# Tuning a minibinder against a family I36 peptidase inhibitor

The target is a family I36 peptidase inhibitor from Actinomycetes, possibly a single domain of it: MRHAFVAATTASMLVVVPLSTAGAAGASARVPCGSGQVCIYPQVGFRGTPYVRRASDGSVSLVKTPINDRTLSVINNGSTPRTARIYRSGHYSGSHTCIQAGTRIPDLRGYAVGQWGSSLKLNNDRCG

The starting design is a 64-residue minibinder: MEEFDFEGFGVKAVIGDRLIIRPKKGDPIIVVKESENTYSVFLPNASMVATKEELEEFLKRLKQ

Folding the sequences together gives this model.
Amino acid sequence: MRHAFVAATTASMLVVVPLSTAGAAGASARVPCGSGQVCIYPQVGFRGTPYVRRASDGSVSLVKTPINDRTLSVINNGSTPRTARIYRSGHYSGSHTCIQAGTRIPDLRGYAVGQWGSSLKLNNDRCG
Amino acid sequence: MEEFDFEGFGVKAVIGDRLIIRPKKGDPIIVVKESENTYSVFLPNASMVATKEELEEFLKRLKQ
Repeated sequence: MRHAFVAATTASMLVVVPLSTAGAAGASARVPCGSGQVCIYPQVGFRGTPYVRRASDGSVSLVKTPINDRTLSVINNGSTPRTARIYRSGHYSGSHTCIQAGTRIPDLRGYAVGQWGSSLKLNNDRCG
Repeated sequence: MEEFDFEGFGVKAVIGDRLIIRPKKGDPIIVVKESENTYSVFLPNASMVATKEELEEFLKRLKQ
């Protein structure tokens, strides 16, 4: 549980106003990932301006985009069976991390792709 | 300790063998050695294909 956090959150009342004005804890604001989208963020915890594609976009190069080598977190907000594979190379092959629809990873740095994403496959091929 | 080498669990991995790793927190992780330097890793809602070095880094971060 501890992870929990919990947001501390005491559940109590809503001191709402501050929440409305501060993006999460004063860090970069979190931009939501819309339905049917795959969103790759340049900071851990889904923060910063994401690189956004539709989960059905197929193969997409990240080379020469702002997110190349800065793929720190990811959300797949597509519908089953959409998957997103983020590869270290720009050639859609080799070391990669694959996530299923409805899944998010808040810190990619330990995964095979690390922060080094350079190409992306968005299709219905199962992870695995 | 064997530097995050899953073979240090007393099992020699052969290509195609499945190793199940149970971290202190979280779900079990299945690792399959596909070739000399290629491993498939299966998680509940994700997977990855990794070199040995990348797999070792993944396992090291799980221990933190």

The binder lays its fifth strand alongside a target strand, with backbone hydrogen bonds joining binder Val49, Ser47 and loop residue Asn45 to target His96, Cys98 and Gln100, respectively. Its helix brings Glu54, Phe58 and Arg61 up against the target's loops.

Every structure and binding outcome here is computed rather than measured. Each trial makes one change to the template, the best design so far.

## Trial 1: E54W

Does the E54W variant hold the target more tightly?

Prediction: Seemingly not; its grip loosens greatly. Binder Glu54 forms a salt bridge with target Arg88 and a hydrogen bond with Ser95. Bulky, uncharged tryptophan cannot supply that bridge, and no reliable binding arrangement emerges.

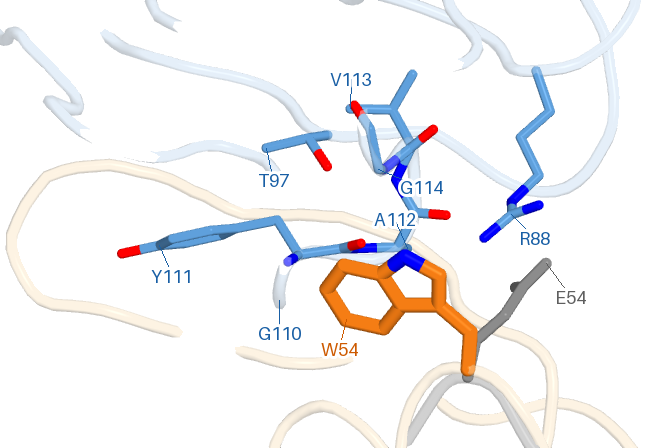
E54W overlaid on the template's pose near target Arg88 and Ala112, with the old side chain gray, the new one orange and target residues blue. These views use one predicted model apiece and draw its polar contacts as dashes; the description keeps to bonds found in a majority of the models.

## Trial 2: E54L

Does E54L make the binder less effective?

Prediction: Yes, far less. Leucine is close to glutamate in size but offers nothing polar to target Arg88 or Ser95. The placement is again uncertain, suggesting that tryptophan's bulk is not the whole problem.

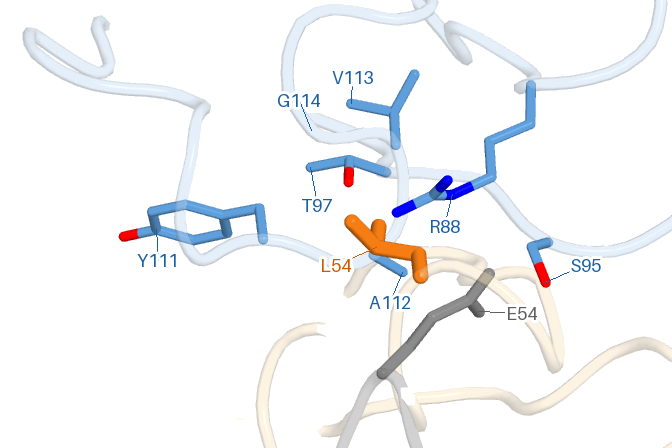
E54L overlaid on the template's pose near target Arg88 and Ser95.

## Trial 3: F58L

Would swapping the template for the F58L variant improve our hit?

Prediction: No, a major setback. The binder's Phe58 ring rests against target Gly110 and Tyr111, whereas leucine only grazes Gly110. Binder Glu54 also loses its packing against target Arg88, so the ring may help seat the helix.

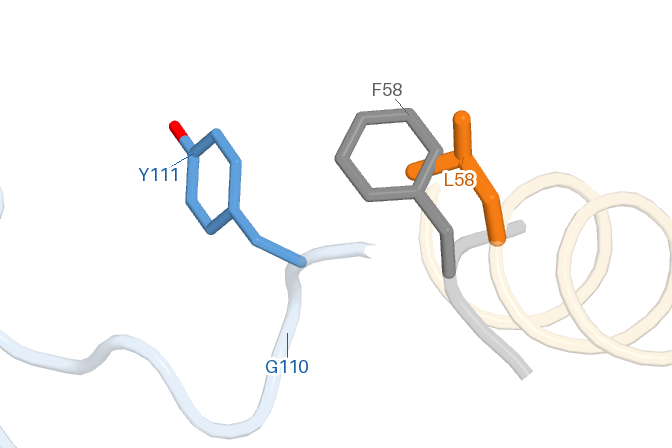
F58L beside target Gly110 and Tyr111.

## Trial 4: A50V

Does A50V help, hurt or make no difference?

Prediction: It hurts. At this fifth-strand position, either residue just brushes target Ser95 and Ala112. Binder Phe58 gains contact with Ala112, but the backbone bond to target Gln100 disappears, as does packing against Cys127 and Arg88. Branched valine may nudge the strand out of place.

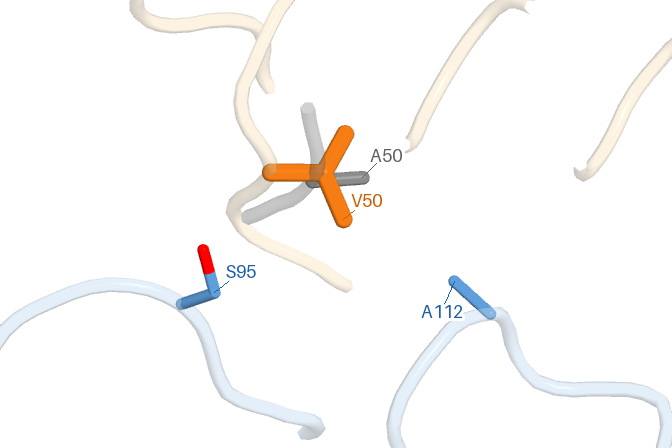
A50V beside target Ser95 and Ala112.

## Trial 5: K12L

How does the K12L variant rank against the template?

Prediction: Above it, so K12L is carried forward. Neither lysine nor leucine at this first-strand position keeps in contact with the target. The binder repositions, giving up Asn45's backbone bond to target Thr103 and Met48's contact with target Thr97. The contacts do not explain the gain.

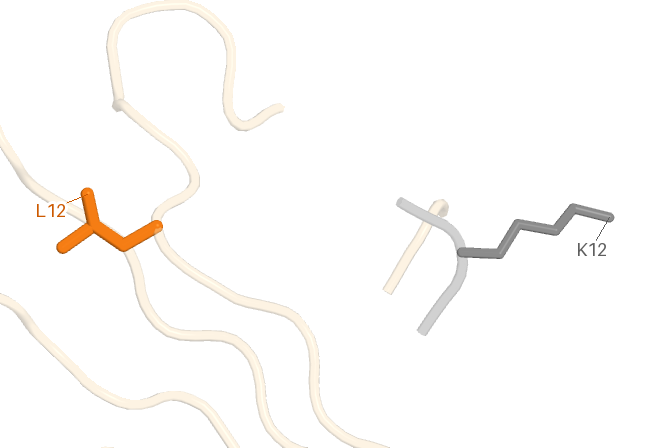
K12L, with the old binder overlaid on the new pose and no target residue close enough to draw.

## Trial 6: V14L

Should V14L go into affinity maturation?

Prediction: Optional; binding seems unaffected. The binder sits differently, but neither side chain at this first-strand site steadily engages the target. The template keeps valine.

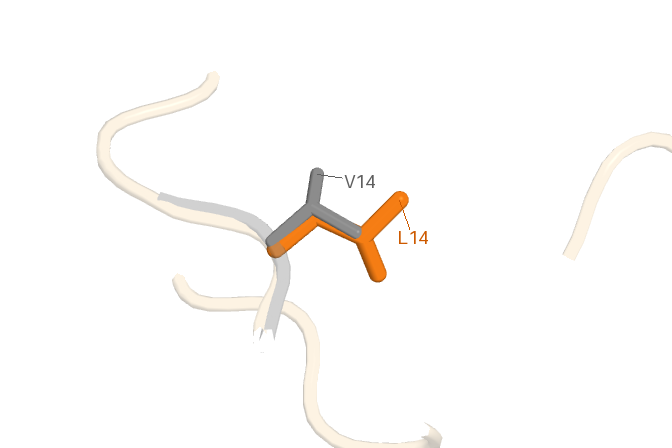
V14L, with no target residue close enough to draw.

## Trial 7: E54K

Does the E54K variant hold the target more tightly?

Prediction: Seemingly not; its grip is much looser. Lysine puts a positive charge where glutamate pairs with target Arg88, probably turning attraction into repulsion. No dependable pose is found.

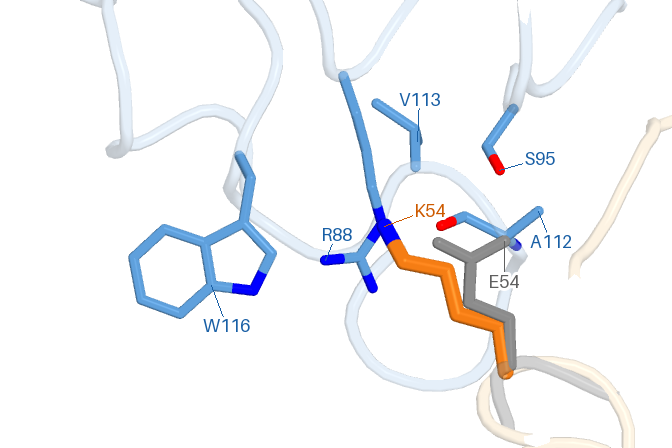
E54K overlaid on the template's pose near target Arg88 and Ser95.

## Trial 8: N45Y

Does N45Y make the binder less effective?

Prediction: No, about equally effective. Like asparagine, tyrosine in this binder loop touches target Thr103 and bonds to Gln100 through its backbone. In an altered pose, a backbone bond to Thr103 returns while binder Ala46 leaves target Ile99. The template keeps asparagine.

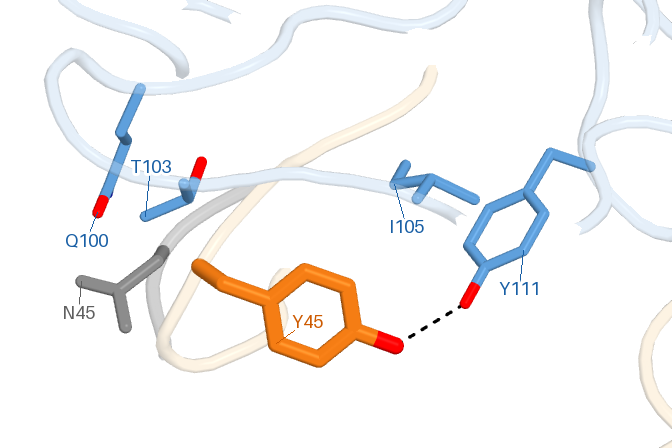
N45Y beside target Gln100 and Thr103.

## Trial 9: A46R

Would adopting A46R improve our hit?

Prediction: No, a severe setback. Binder Ala46, on the fifth strand, nestles against target Ile99. Long, charged arginine seems a poor match for that hydrophobic spot, and the variant cannot be placed with confidence.

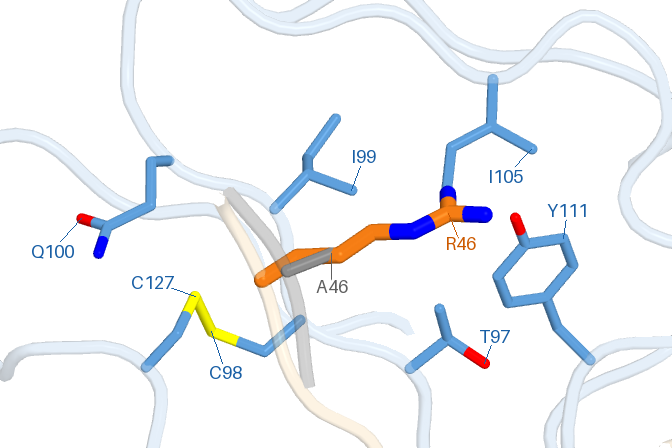
A46R overlaid on the template's pose near target Ile99, Ile105 and Tyr111.

## Trial 10: E54L

With K12L in the template, is E54L helpful, harmful or neutral?

Prediction: Very harmful. Leucine again removes the carboxylate that engages target Arg88 and Ser95, and the pose remains uncertain.

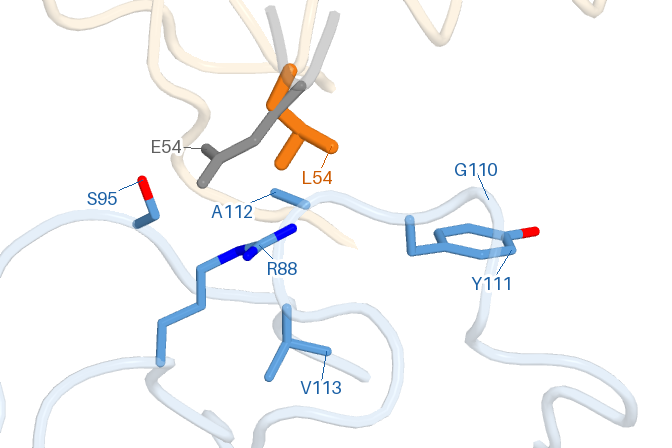
E54L overlaid on the K12L template's pose near target Arg88 and Ser95.

## Trial 11: S47L

Where does the S47L variant rank against the template?

Prediction: Below it. Leucine preserves binder Ser47's backbone pairing with target Cys98 and its contact with Cys127, but has no hydroxyl to bond to the backbone of Gly128. The binder moves, shedding packing against target Gly128, Ile99 and Arg88. A small polar residue appears to suit this site better.

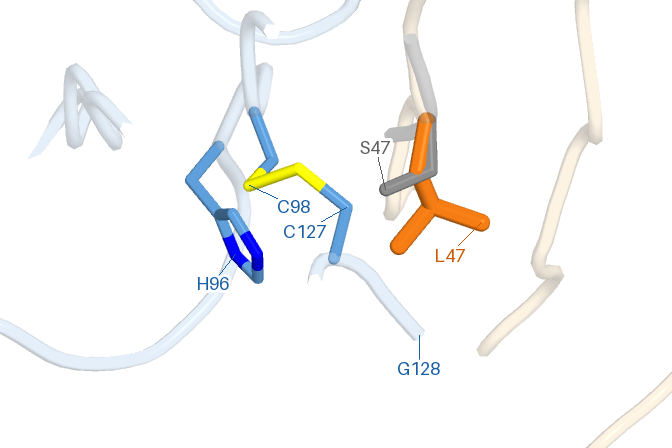
S47L beside target Cys98, Cys127 and Gly128.

## Trial 12: N45H

Should N45H go into affinity maturation?

Prediction: No; it seems to undermine binding. Histidine retains asparagine's contacts with target Gln100 and Thr103, but the binder resettles and its Phe58 leaves target Gly110 and Tyr111. That distant loss may account for the drop.

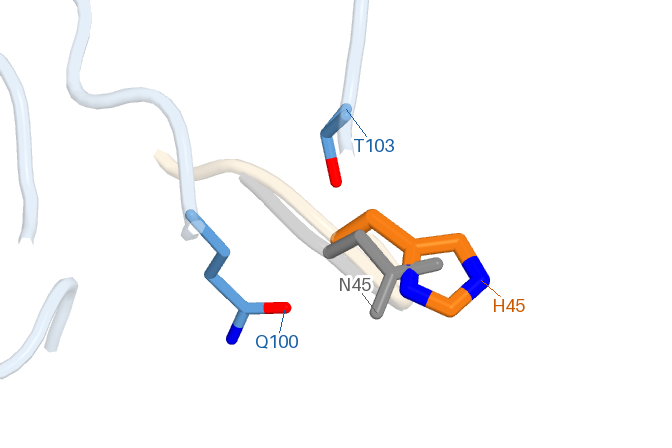
N45H beside target Gln100 and Thr103.

## Trial 13: T51L

Does the T51L variant hold the target more tightly?

Prediction: Seemingly not; its grip stays similar. The pose adjusts, but leucine in this binder loop only skims target Ser95, as threonine does. The template keeps threonine.

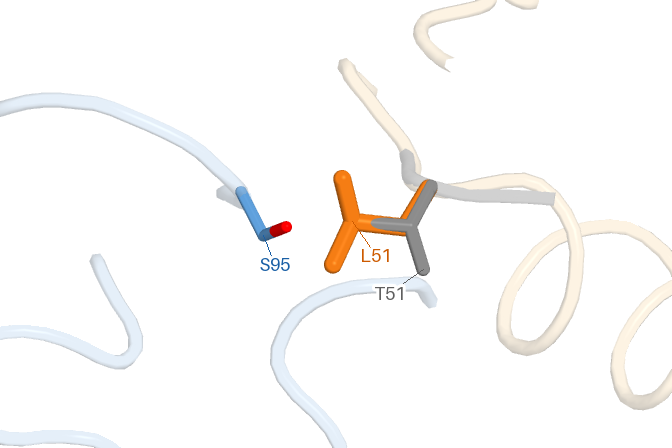
T51L beside target Ser95.

## Trial 14: D17N

Does D17N make the binder less effective?

Prediction: No, more effective, and D17N joins K12L in the template. The change removes a negative charge from a binder loop that has no lasting target contact at this position, before or after. The binder settles differently, but no direct interaction explains the benefit.

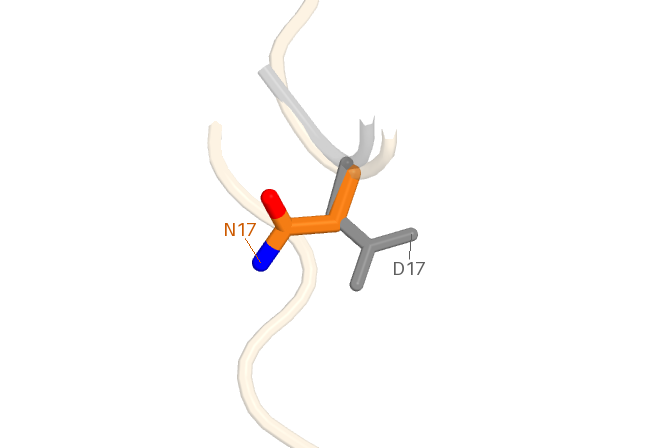
D17N, with no target residue close enough to draw.

## Trial 15: A46V

Would swapping the template for the A46V variant improve our hit?

Prediction: No, it is a lateral move. Valine trades alanine's contact with target Ile99 for contacts with Ile105 and Tyr111. This hydrophobic patch apparently accepts a slightly larger group without rewarding it, so alanine stays.

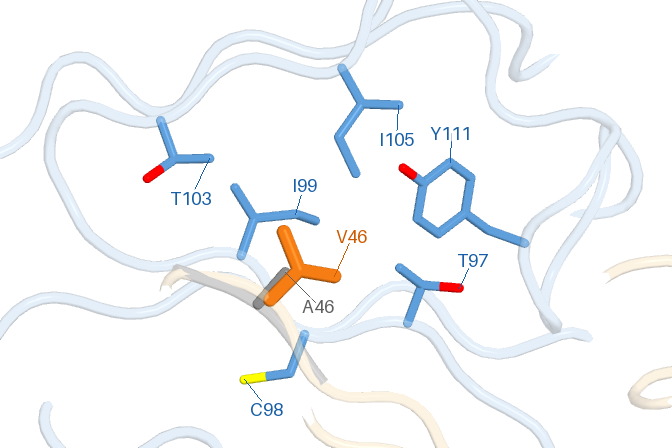
A46V among target Ile99, Ile105 and Tyr111.

## Trial 16: N45H

With D17N in the template, does N45H help, hurt or do neither?

Prediction: Neither. Histidine again preserves the contacts with target Gln100 and Thr103, and this time binder Phe58 holds its place. The effect seems to depend on the rest of the design. Asparagine stays.

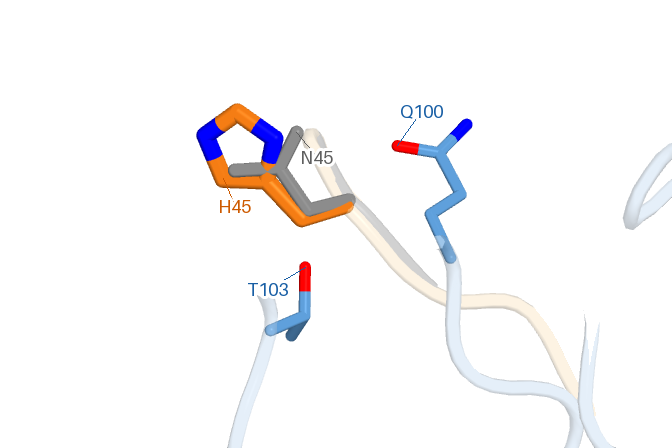
N45H on the K12L/D17N template, beside target Gln100 and Thr103.

## Trial 17: F58M

How does the F58M variant rank against the template?

Prediction: Far below it. Methionine reaches target Tyr111 but loses Gly110. Binder Arg61 gains a hydrogen bond to target Arg109's backbone, while packing against Ile99 and Arg88 falls away. As with leucine, a nonpolar chain seems no substitute for a flat ring over glycine's exposed backbone.

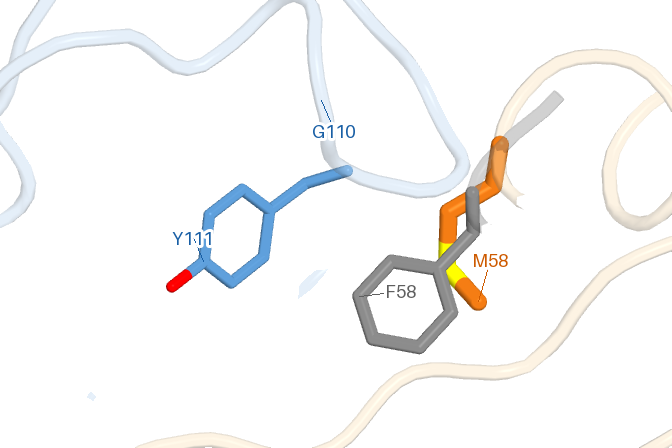
F58M beside target Gly110 and Tyr111.

## Trial 18: V14L

On the current template, should V14L go into affinity maturation?

Prediction: Optional; binding again seems unaffected. Binder position 14 still has no steady target partner, although binder Asn45 regains its backbone bond to target Thr103. Valine stays.

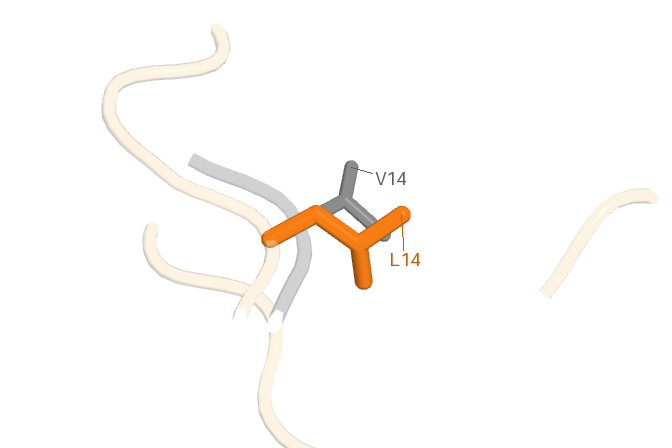
V14L on the K12L/D17N template, with no target residue close enough to draw.

## Trial 19: A46W

Does the A46W variant hold the target more tightly?

Prediction: Seemingly not; its grip loosens sharply. Tryptophan meets target Tyr111 instead of Ile99. Binder Pro44 gains a backbone bond to target Gln100, but binder Ser47 loses its bond to target Gly128 and binder Phe58 leaves target Gly110. Alongside arginine and valine, this suggests limited room at position 46.

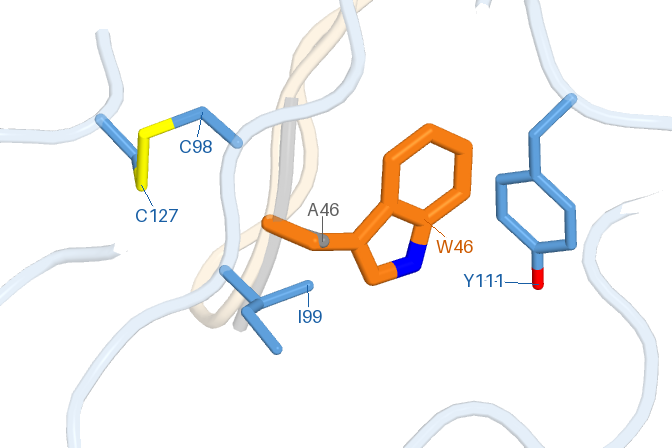
A46W near target Ile99 and Tyr111.

## The final design

The best design carries K12L and D17N: MEEFDFEGFGVLAVIGNRLIIRPKKGDPIIVVKESENTYSVFLPNASMVATKEELEEFLKRLKQ

It is predicted to bind better than the start, with a confidently modelled interface. Neither changed residue steadily touches the target, so their benefit is presumably indirect. Binder Arg61 now forms a salt bridge with target Asp107, though it remains near the like-charged Arg109.

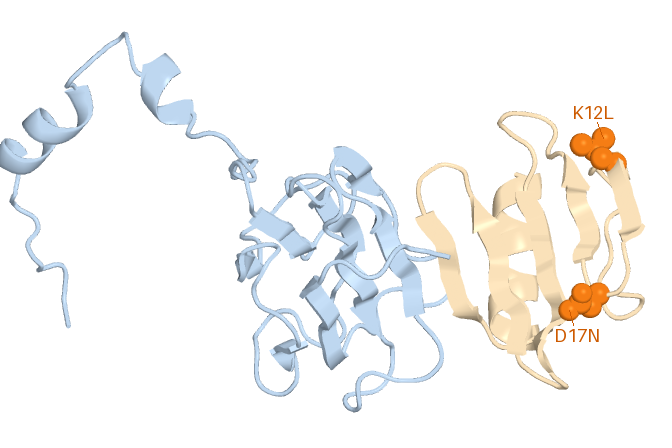
The final complex, with the target pale blue, the binder pale orange and the side chains that differ from the start as orange spheres.

## What this target wants

The predictions favor a binder whose backbone pairs with target His96, Cys98 and Gln100. Along that stretch, they favor a small hydrophobic residue at binder position 46, serine at 47 to bond with target Gly128, and alanine over valine at 50. Binder position 45 is more tolerant, though it brings no gains. Binder Phe42, Leu43 and Met48 add nonpolar packing against target Gly128, Tyr111 and Ala112, but are untested.

On the binder's helix, the predictions favor glutamate at 54, facing target Arg88 and Ser95, and phenylalanine's ring at 58, over target Gly110 and Tyr111. They weigh most heavily against removing that negative charge, replacing that ring with a nonaromatic chain, or putting a large residue at binder position 46.